Side-chain substitutions in a nanobody directed at a DUF7336 domain

The target is a DUF7336 domain-containing protein from Selenomonas, or possibly one domain of it, with the sequence: MEYCYELGHYYENERGMDIFKILGIFSTREKAEQAQIMYSKKPGFRDYPMDCFYIDKHHINIGSWDTGFVHDDDDDFDE

The starting nanobody, numbered sequentially and not by an antibody scheme, is: QVKLEESGGGSVQTGGSLRLTCAASGRGFRFYTMGWFRQAPGKEREFVSGITAFEGDTGYADSVKGRFTISRDNAKNTVDLQMNSLKPEDTAIYYCAARVLGKENWDESKFKYWGQGTQVTVSS

The predicted pose of the binder on its target:
Amino acid sequence: MEYCYELGHYYENERGMDIFKILGIFSTREKAEQAQIMYSKKPGFRDYPMDCFYIDKHHINIGSWDTGFVHDDDDDFDE
Amino acid sequence: QVKLEESGGGSVQTGGSLRLTCAASGRGFRFYTMGWFRQAPGKEREFVSGITAFEGDTGYADSVKGRFTISRDNAKNTVDLQMNSLKPEDTAIYYCAARVLGKENWDESKFKYWGQGTQVTVSS
Repeated sequence: MEYCYELGHYYENERGMDIFKILGIFSTREKAEQAQIMYSKKPGFRDYPMDCFYIDKHHINIGSWDTGFVHDDDDDFDE
Repeated sequence: QVKLEESGGGSVQTGGSLRLTCAASGRGFRFYTMGWFRQAPGKEREFVSGITAFEGDTGYADSVKGRFTISRDNAKNTVDLQMNSLKPEDTAIYYCAARVLGKENWDESKFKYWGQGTQVTVSS
């Protein structure tokens, strides 16, 4: 079973908006963790707590959406 | 930005079971740490159970450990709370809440998004 590891960063800006950045996709958790340390020292990122970084494990070659979808009542993005 | 809607509330006898579901709409459900809180009449809202984003670590209030089980399904954008061995003390409005990321920190003030609540009533 093959996996990859998504490294990203989140913070809430002064307007209350959630700001997400996907920083990279790595073959092992260790590589994602090494990259996290590198990014944490860069301008911007170093101004935020380390818990703003996340590492999400993904299953390669496996779909996560089990059904289709319907163009029914799209909300027109209330948020 | 996420909207939360609870369902599954109702009335049961002591010893009964209920399953609450929180349906999330909006993008990025996988980024949210989710929690269940409850508020009984005349009491402050209290933490019941939570489940973290990504790692799926769970937490429970002492009063519900062993009786309640939280789970999440990122494909369906839902969080469930299975409530077994219900007691009259469990009577409350149950709220689903969400925060972006976060580890096992269940402090209510950290949760940004809240559902409208669903009533659970446990009679003798």

All structures and outcomes described here come from computation, not from experiment.

With Phe31Tyr and Val100Lys, the binder is predicted to bind the target more loosely than the starting design, which remains the baseline. Originally, Phe31 in CDR1 rests against target Phe20 and Tyr54, and Val100 in CDR3 against target Tyr10 and Phe20. The variant cannot be placed reliably on the target. Adding a hydroxyl and a charge beside this aromatic patch may be costly, although the two effects cannot be separated.

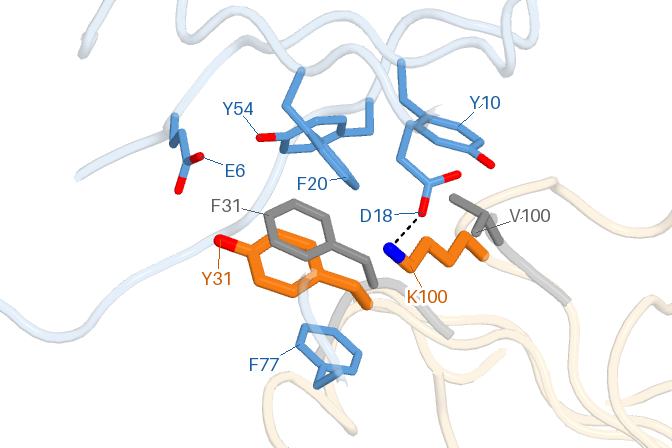
Phe31Tyr and Val100Lys near target Tyr10, Phe20 and Tyr54, with old side chains gray, new ones orange and target residues blue. Dashes in these pictures mark polar contacts in a single prediction; a bond that most other predictions lack is treated as absent in the text.

Swapping in Gly28Ser is expected to leave the nanobody about as good a binder as the baseline. Neither glycine nor serine makes a persistent contact with the target from this CDR1 position, which fits the neutral result. The substitution is not retained.

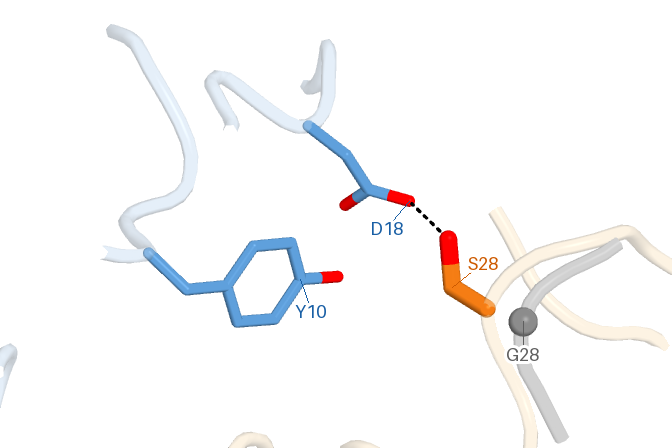
Gly28Ser, shown with target Tyr10 and Asp18.

Carrying Glu55Asp and Val100Leu, the binder is predicted to attach with roughly equal firmness. In CDR2, the shorter aspartate preserves the salt bridge from Glu55 to target Arg29. Leu100 keeps valine's contact with target Tyr10 but not with Phe20, and binder Lys112 loses a hydrogen bond to the backbone of target Gly16. These conservative changes seem tolerated despite the losses, and the baseline stands.

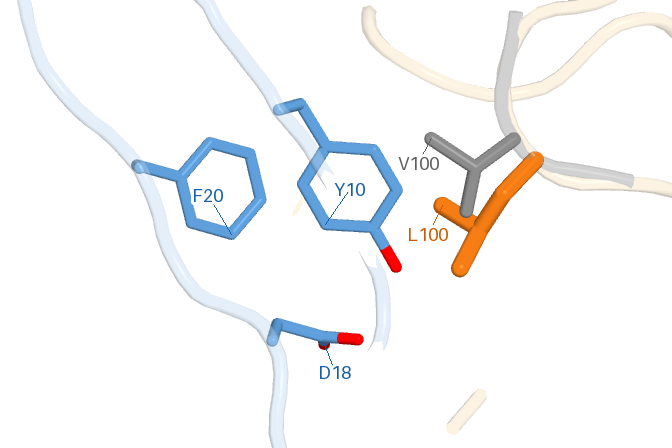
Val100Leu beside target Tyr10, Asp18 and Phe20.

With Gly28Ser and Phe31Leu together, the modelled binding is tighter. Leu31 lies against target Phe20 and Tyr54 as the phenylalanine did, and Ser28 now reaches Phe20. Binder Tyr32 gains contact with Phe20 and a hydrogen bond to target Asp18, while binder Gln1 bonds to the Asp18 backbone. A smaller hydrophobic residue at position 31 may let CDR1 settle closer. Since Gly28Ser alone was neutral, the gain probably comes from the leucine or from the combination. This design becomes the baseline.

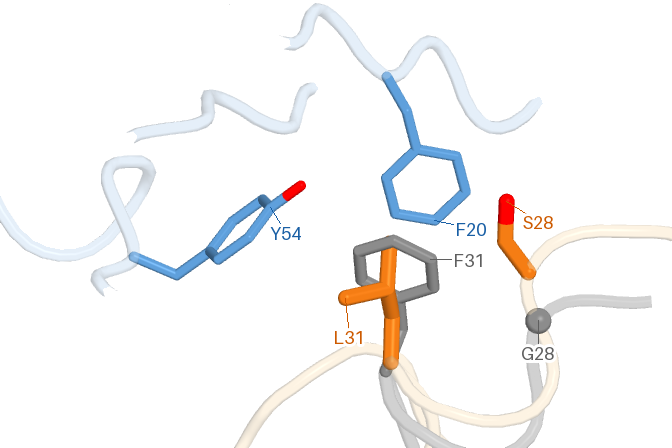
Gly28Ser and Phe31Leu with target Phe20 and Tyr54.

Introducing Lys112His is predicted to make the nanobody a much weaker binder. Lys112, in CDR3, forms salt bridges with target Glu12 and Asp18 and a hydrogen bond to the Gly16 backbone. With histidine, no dependable binding arrangement emerges. Being shorter and mostly uncharged at neutral pH, histidine is presumably a poor partner for two carboxylates. Lysine is kept.

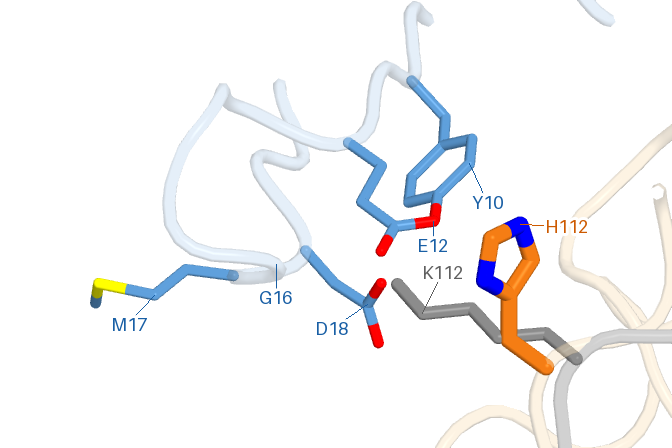
Lys112His near target Glu12, Gly16 and Asp18.

Bearing Leu31Phe and Phe54Met, the binder is expected to attach less firmly. Met54 in CDR2 preserves the contacts of Phe54 with target Tyr54 and Asp56, but the restored Phe31 touches only Tyr54, losing Phe20. The binder shifts, and the contacts recently gained by its Gln1 and Tyr32 disappear. This is consistent with leucine allowing a better fit of CDR1, though the methionine may share responsibility. Neither substitution is carried forward.

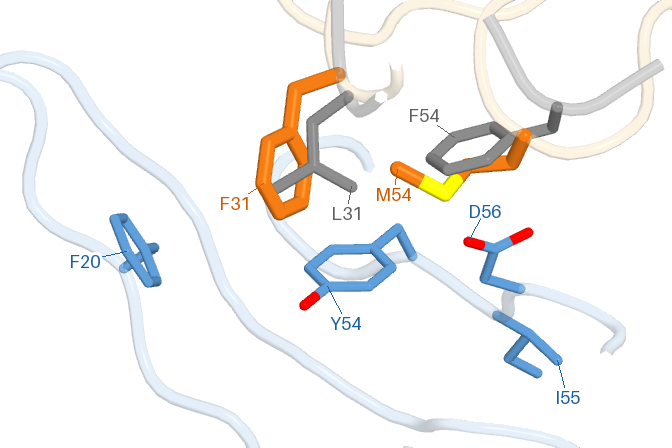
Leu31Phe and Phe54Met with target Phe20, Tyr54 and Asp56.

With Arg30Ser and Val100Thr, predicted binding is far looser, and the baseline is unchanged. Arg30 in CDR1 ordinarily forms salt bridges with target Glu6 and Asp56, which serine cannot do. Threonine resembles valine in shape but brings a hydroxyl to a position facing target Tyr10 and Phe20. The variant's position on the target is uncertain, and either change could be the cause.

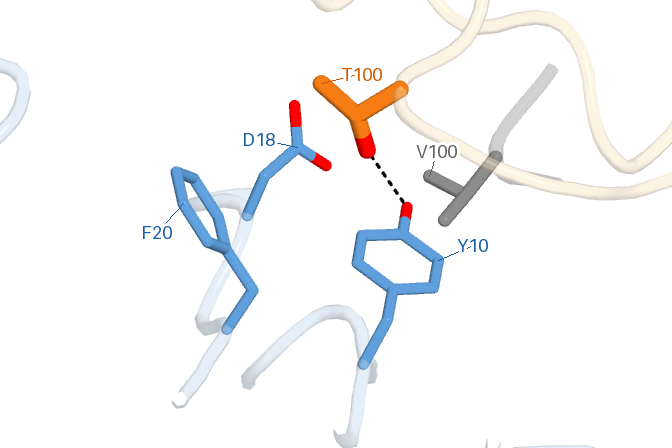
Val100Thr beside target Tyr10, Asp18 and Phe20.

Swapping in Phe54Val yields a stronger binder in the model. Phenylalanine touches both Tyr54 and Asp56 of the target, whereas valine touches only Asp56. The contacts therefore do not explain the gain, although they suggest that CDR2 has no need of a large ring here. Val54 joins the baseline.

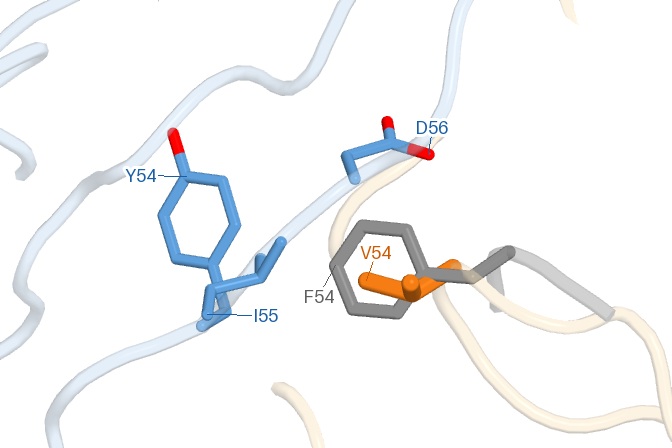
Phe54Val next to target Tyr54, Ile55 and Asp56.

Carrying Arg30Gly and Tyr113His, the binder is predicted to attach much less firmly. Glycine removes the side chain that pairs with target Glu6 and Asp56, while histidine replaces a CDR3 tyrosine that leans on target Asp18 and hydrogen-bonds to it. The model finds no convincing placement. Loss of the arginine is a plausible cause, but its share cannot be distinguished from that of the tyrosine. Both original residues stay.

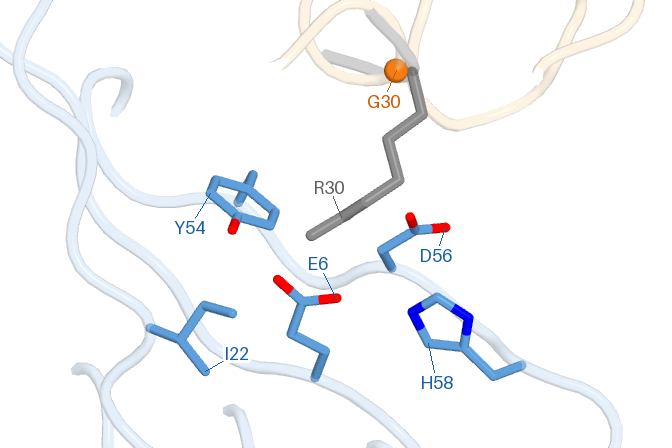
Arg30Gly, with the variant overlaid on the earlier design's pose, near target Glu6 and Asp56.

With Thr33Ser and Glu55Asp, the binder is expected to bind much as the baseline does. Position 33 in CDR1 has no lasting contact with the target before or after the change. Glu55 no longer holds its salt bridge to target Arg29 in this baseline, and aspartate also finds no regular partner. Shortening two unengaged side chains appears to matter little, and neither change is adopted.

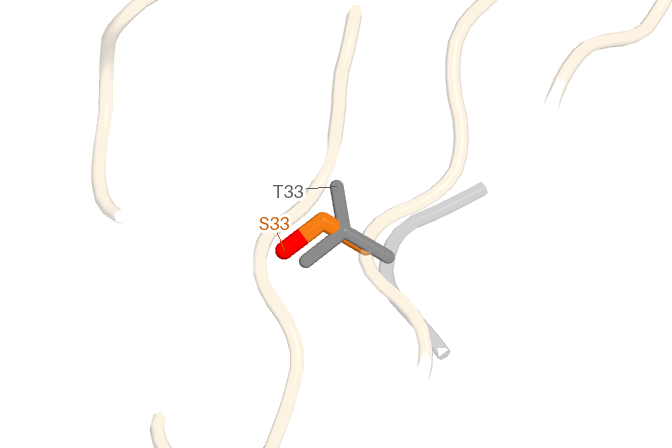
Thr33Ser, with no target residue close enough to be drawn.

Introducing Thr33Ser alone is likewise predicted to leave an about equally good binder. Neither residue consistently engages the target, so the methyl group that distinguishes them seems dispensable. The result also argues against two opposing effects having cancelled in the preceding design. The baseline keeps threonine.

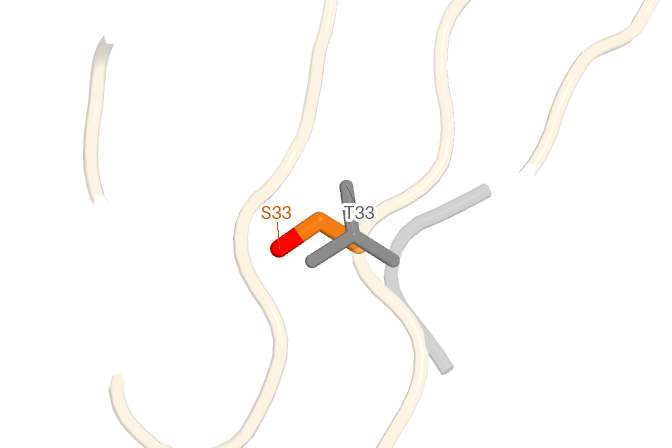
Thr33Ser as a single substitution, with no target residue near enough to appear.

Bearing Leu101Phe, the binder is predicted to attach more firmly. Leu101 in CDR3 contacts target Tyr10 and Tyr54; phenylalanine keeps both and extends to Cys52 and Phe53. The broader ring probably covers more of this largely aromatic surface, outweighing the loss of a contact between binder Val100 and target Asp18. Phe101 is carried into the baseline.

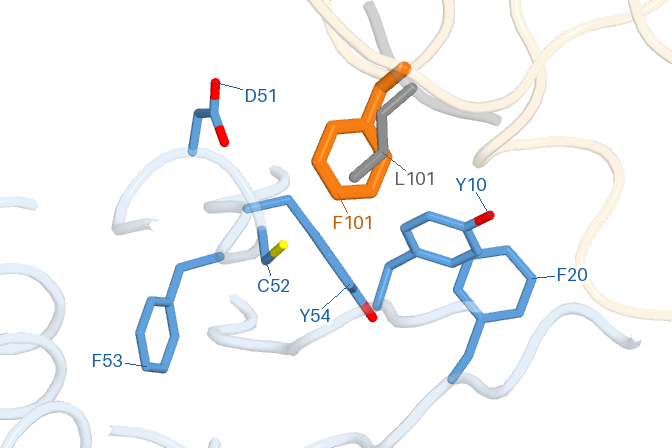
Leu101Phe among target Tyr10, Cys52, Phe53 and Tyr54.

With Arg30Leu, the computed binding is far looser. The salt bridges to target Glu6 and Asp56 are gone, and the binder adopts a different pose in which Leu30 lies against target Trp65. This single substitution shows that losing the arginine is enough to disrupt the modelled interface, probably because its charge helps orient the nanobody. The new hydrophobic contact does not compensate, and Arg30 is retained.

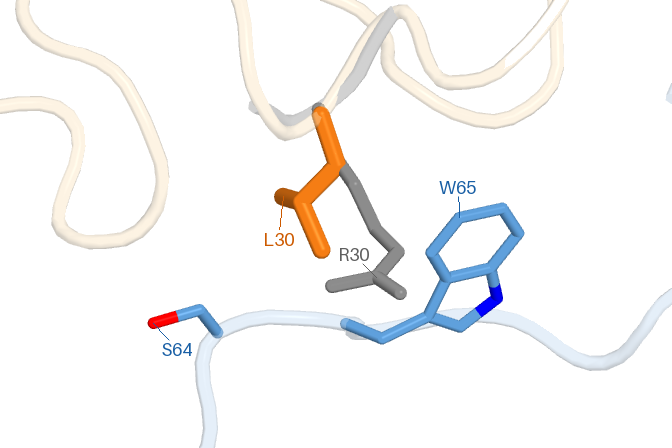
Arg30Leu near target Ser64 and Trp65, with the old binder overlaid on the new pose.

Swapping Lys112His into the present baseline is again predicted to give a much weaker binder. In place of the lysine's bonds to target Glu12, Asp18 and Gly16, there is no well-defined complex. The gains from Val54 and Phe101 apparently cannot replace this charged anchor, and the substitution is set aside.

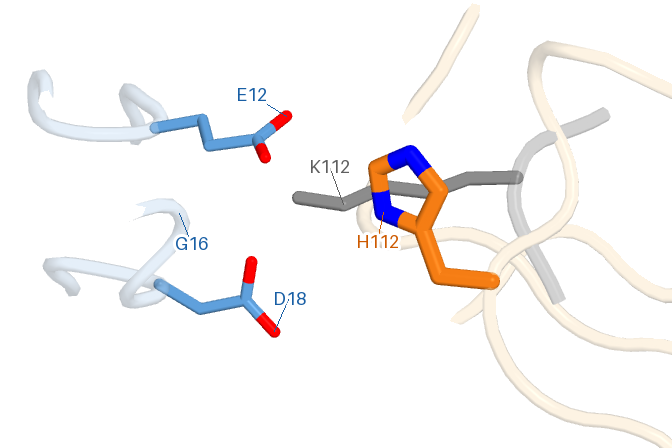
Lys112His with target Glu12, Gly16 and Asp18.

Carrying Leu31Gln and Val100Phe, the binder is expected to attach far less firmly. Both original side chains meet target Phe20, with Leu31 also touching Tyr54 and Val100 touching Tyr10. No trustworthy pose is obtained for the variant. Glutamine may be too polar for these rings, or phenylalanine too bulky for the space valine occupies; the paired change does not say which. The baseline is kept.

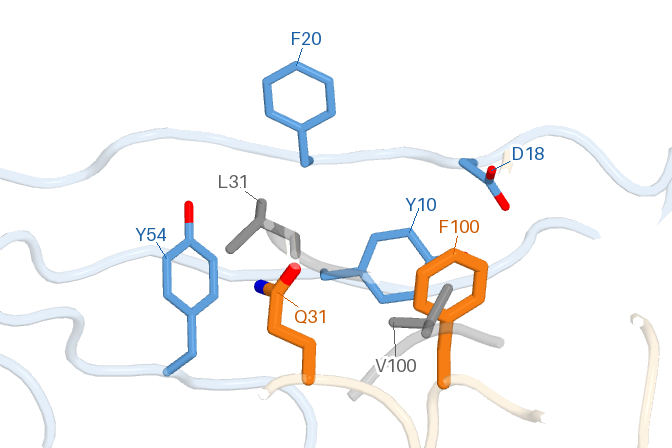
Leu31Gln and Val100Phe near target Tyr10, Phe20 and Tyr54.

With Arg30Pro, the binder is predicted to bind much more loosely and is not taken forward. Proline offers no charge to target Glu6 and Asp56, and the binder's placement becomes unreliable. It may also constrain the CDR1 backbone, but the missing salt bridges are the simpler explanation, since designs with serine, glycine or leucine here also fare far worse.

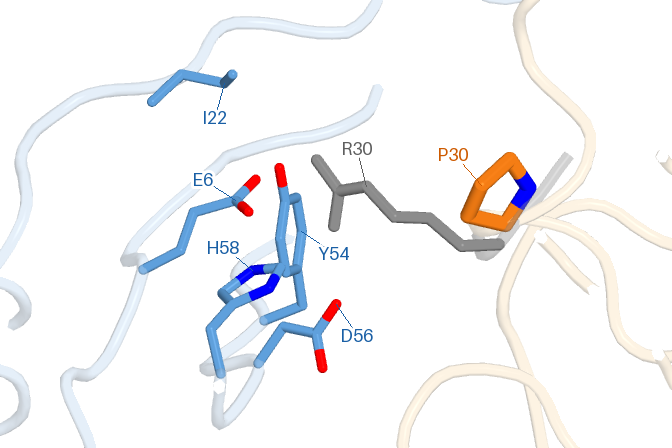
Arg30Pro, with the variant overlaid on the earlier design's pose, beside target Glu6 and Asp56.

Introducing Lys103Tyr and Lys112Asn leaves a far weaker binder in the model. Lys103 in CDR3 only grazes target Asp51, whereas Lys112 engages Glu12, Asp18 and Gly16. The variant has no clear position on the target. Given the histidine results, the short, neutral Asn112 is the likelier cause, although Tyr103 is not examined alone. Both lysines remain.

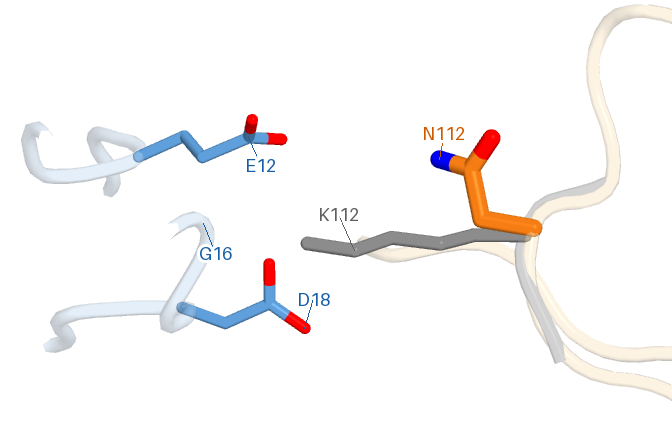
Lys112Asn, with the variant overlaid on the earlier design's pose, near target Glu12, Gly16 and Asp18.

Bearing Leu31Ser, the binder is predicted to attach much less firmly, so leucine stays. Leu31 lies against target Phe20 and Tyr54, and with serine the complex cannot be modelled with confidence. A small polar side chain presumably leaves these rings uncovered. Any benefit of reducing bulk at this position thus seems to depend on keeping enough hydrophobic surface.

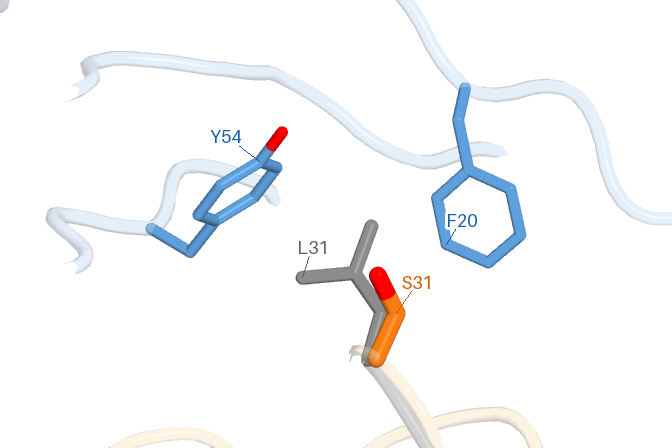
Leu31Ser, with the variant overlaid on the earlier design's pose, next to target Phe20 and Tyr54.

With Lys112Gln, binding is expected to be far looser, and the baseline stands. Glutamine can donate hydrogen bonds but cannot reproduce the salt bridges to target Glu12 and Asp18, and the model settles on no credible pose. Together with histidine and asparagine, it suggests that polarity is insufficient here without the charge and reach of lysine.

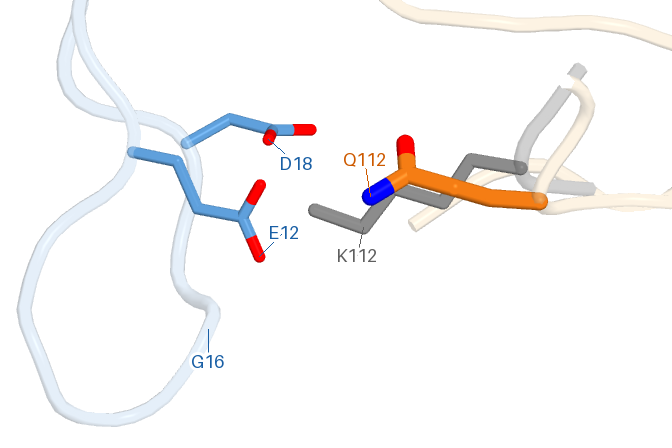
Lys112Gln beside target Glu12, Gly16 and Asp18.

The best design overall carries Gly28Ser, Phe31Leu, Phe54Val and Leu101Phe. It is predicted to bind far better than the starting nanobody, although its interface is modelled with only moderate confidence. Its sequence is: QVKLEESGGGSVQTGGSLRLTCAASGRSFRLYTMGWFRQAPGKEREFVSGITAVEGDTGYADSVKGRFTISRDNAKNTVDLQMNSLKPEDTAIYYCAARVFGKENWDESKFKYWGQGTQVTVSS

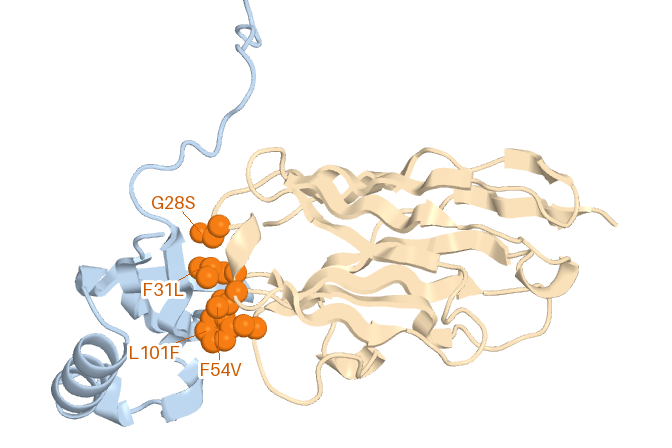
The final complex, with the target pale blue, the binder pale orange and side chains that differ from the start as orange spheres.

For this target, the predictions favor two positive anchors accompanying a hydrophobic contact surface. Binder Arg30 pairs with target Glu6 and Asp56, and binder Lys112 with target Glu12 and Asp18. The target's aromatic residues are best matched by side chains of particular sizes: leucine at binder position 31 against Phe20 and Tyr54, a modest aliphatic residue such as valine at 100 against Tyr10 and Phe20, and phenylalanine at 101 across Tyr10, Cys52, Phe53 and Tyr54. Binder Gln1, Tyr32 and Tyr113 add hydrogen bonds around target Asp18, and binder Ser28 adds a contact with target Phe20. Valine is preferred to phenylalanine at binder position 54, while positions 33 and 55 tolerate conservative changes.

The predictions argue most strongly against removing the charge at binder position 30 or 112, or placing a small polar residue at 31. Polar, charged or aromatic residues at 100 also appear unfavorable, though that evidence comes only from paired substitutions.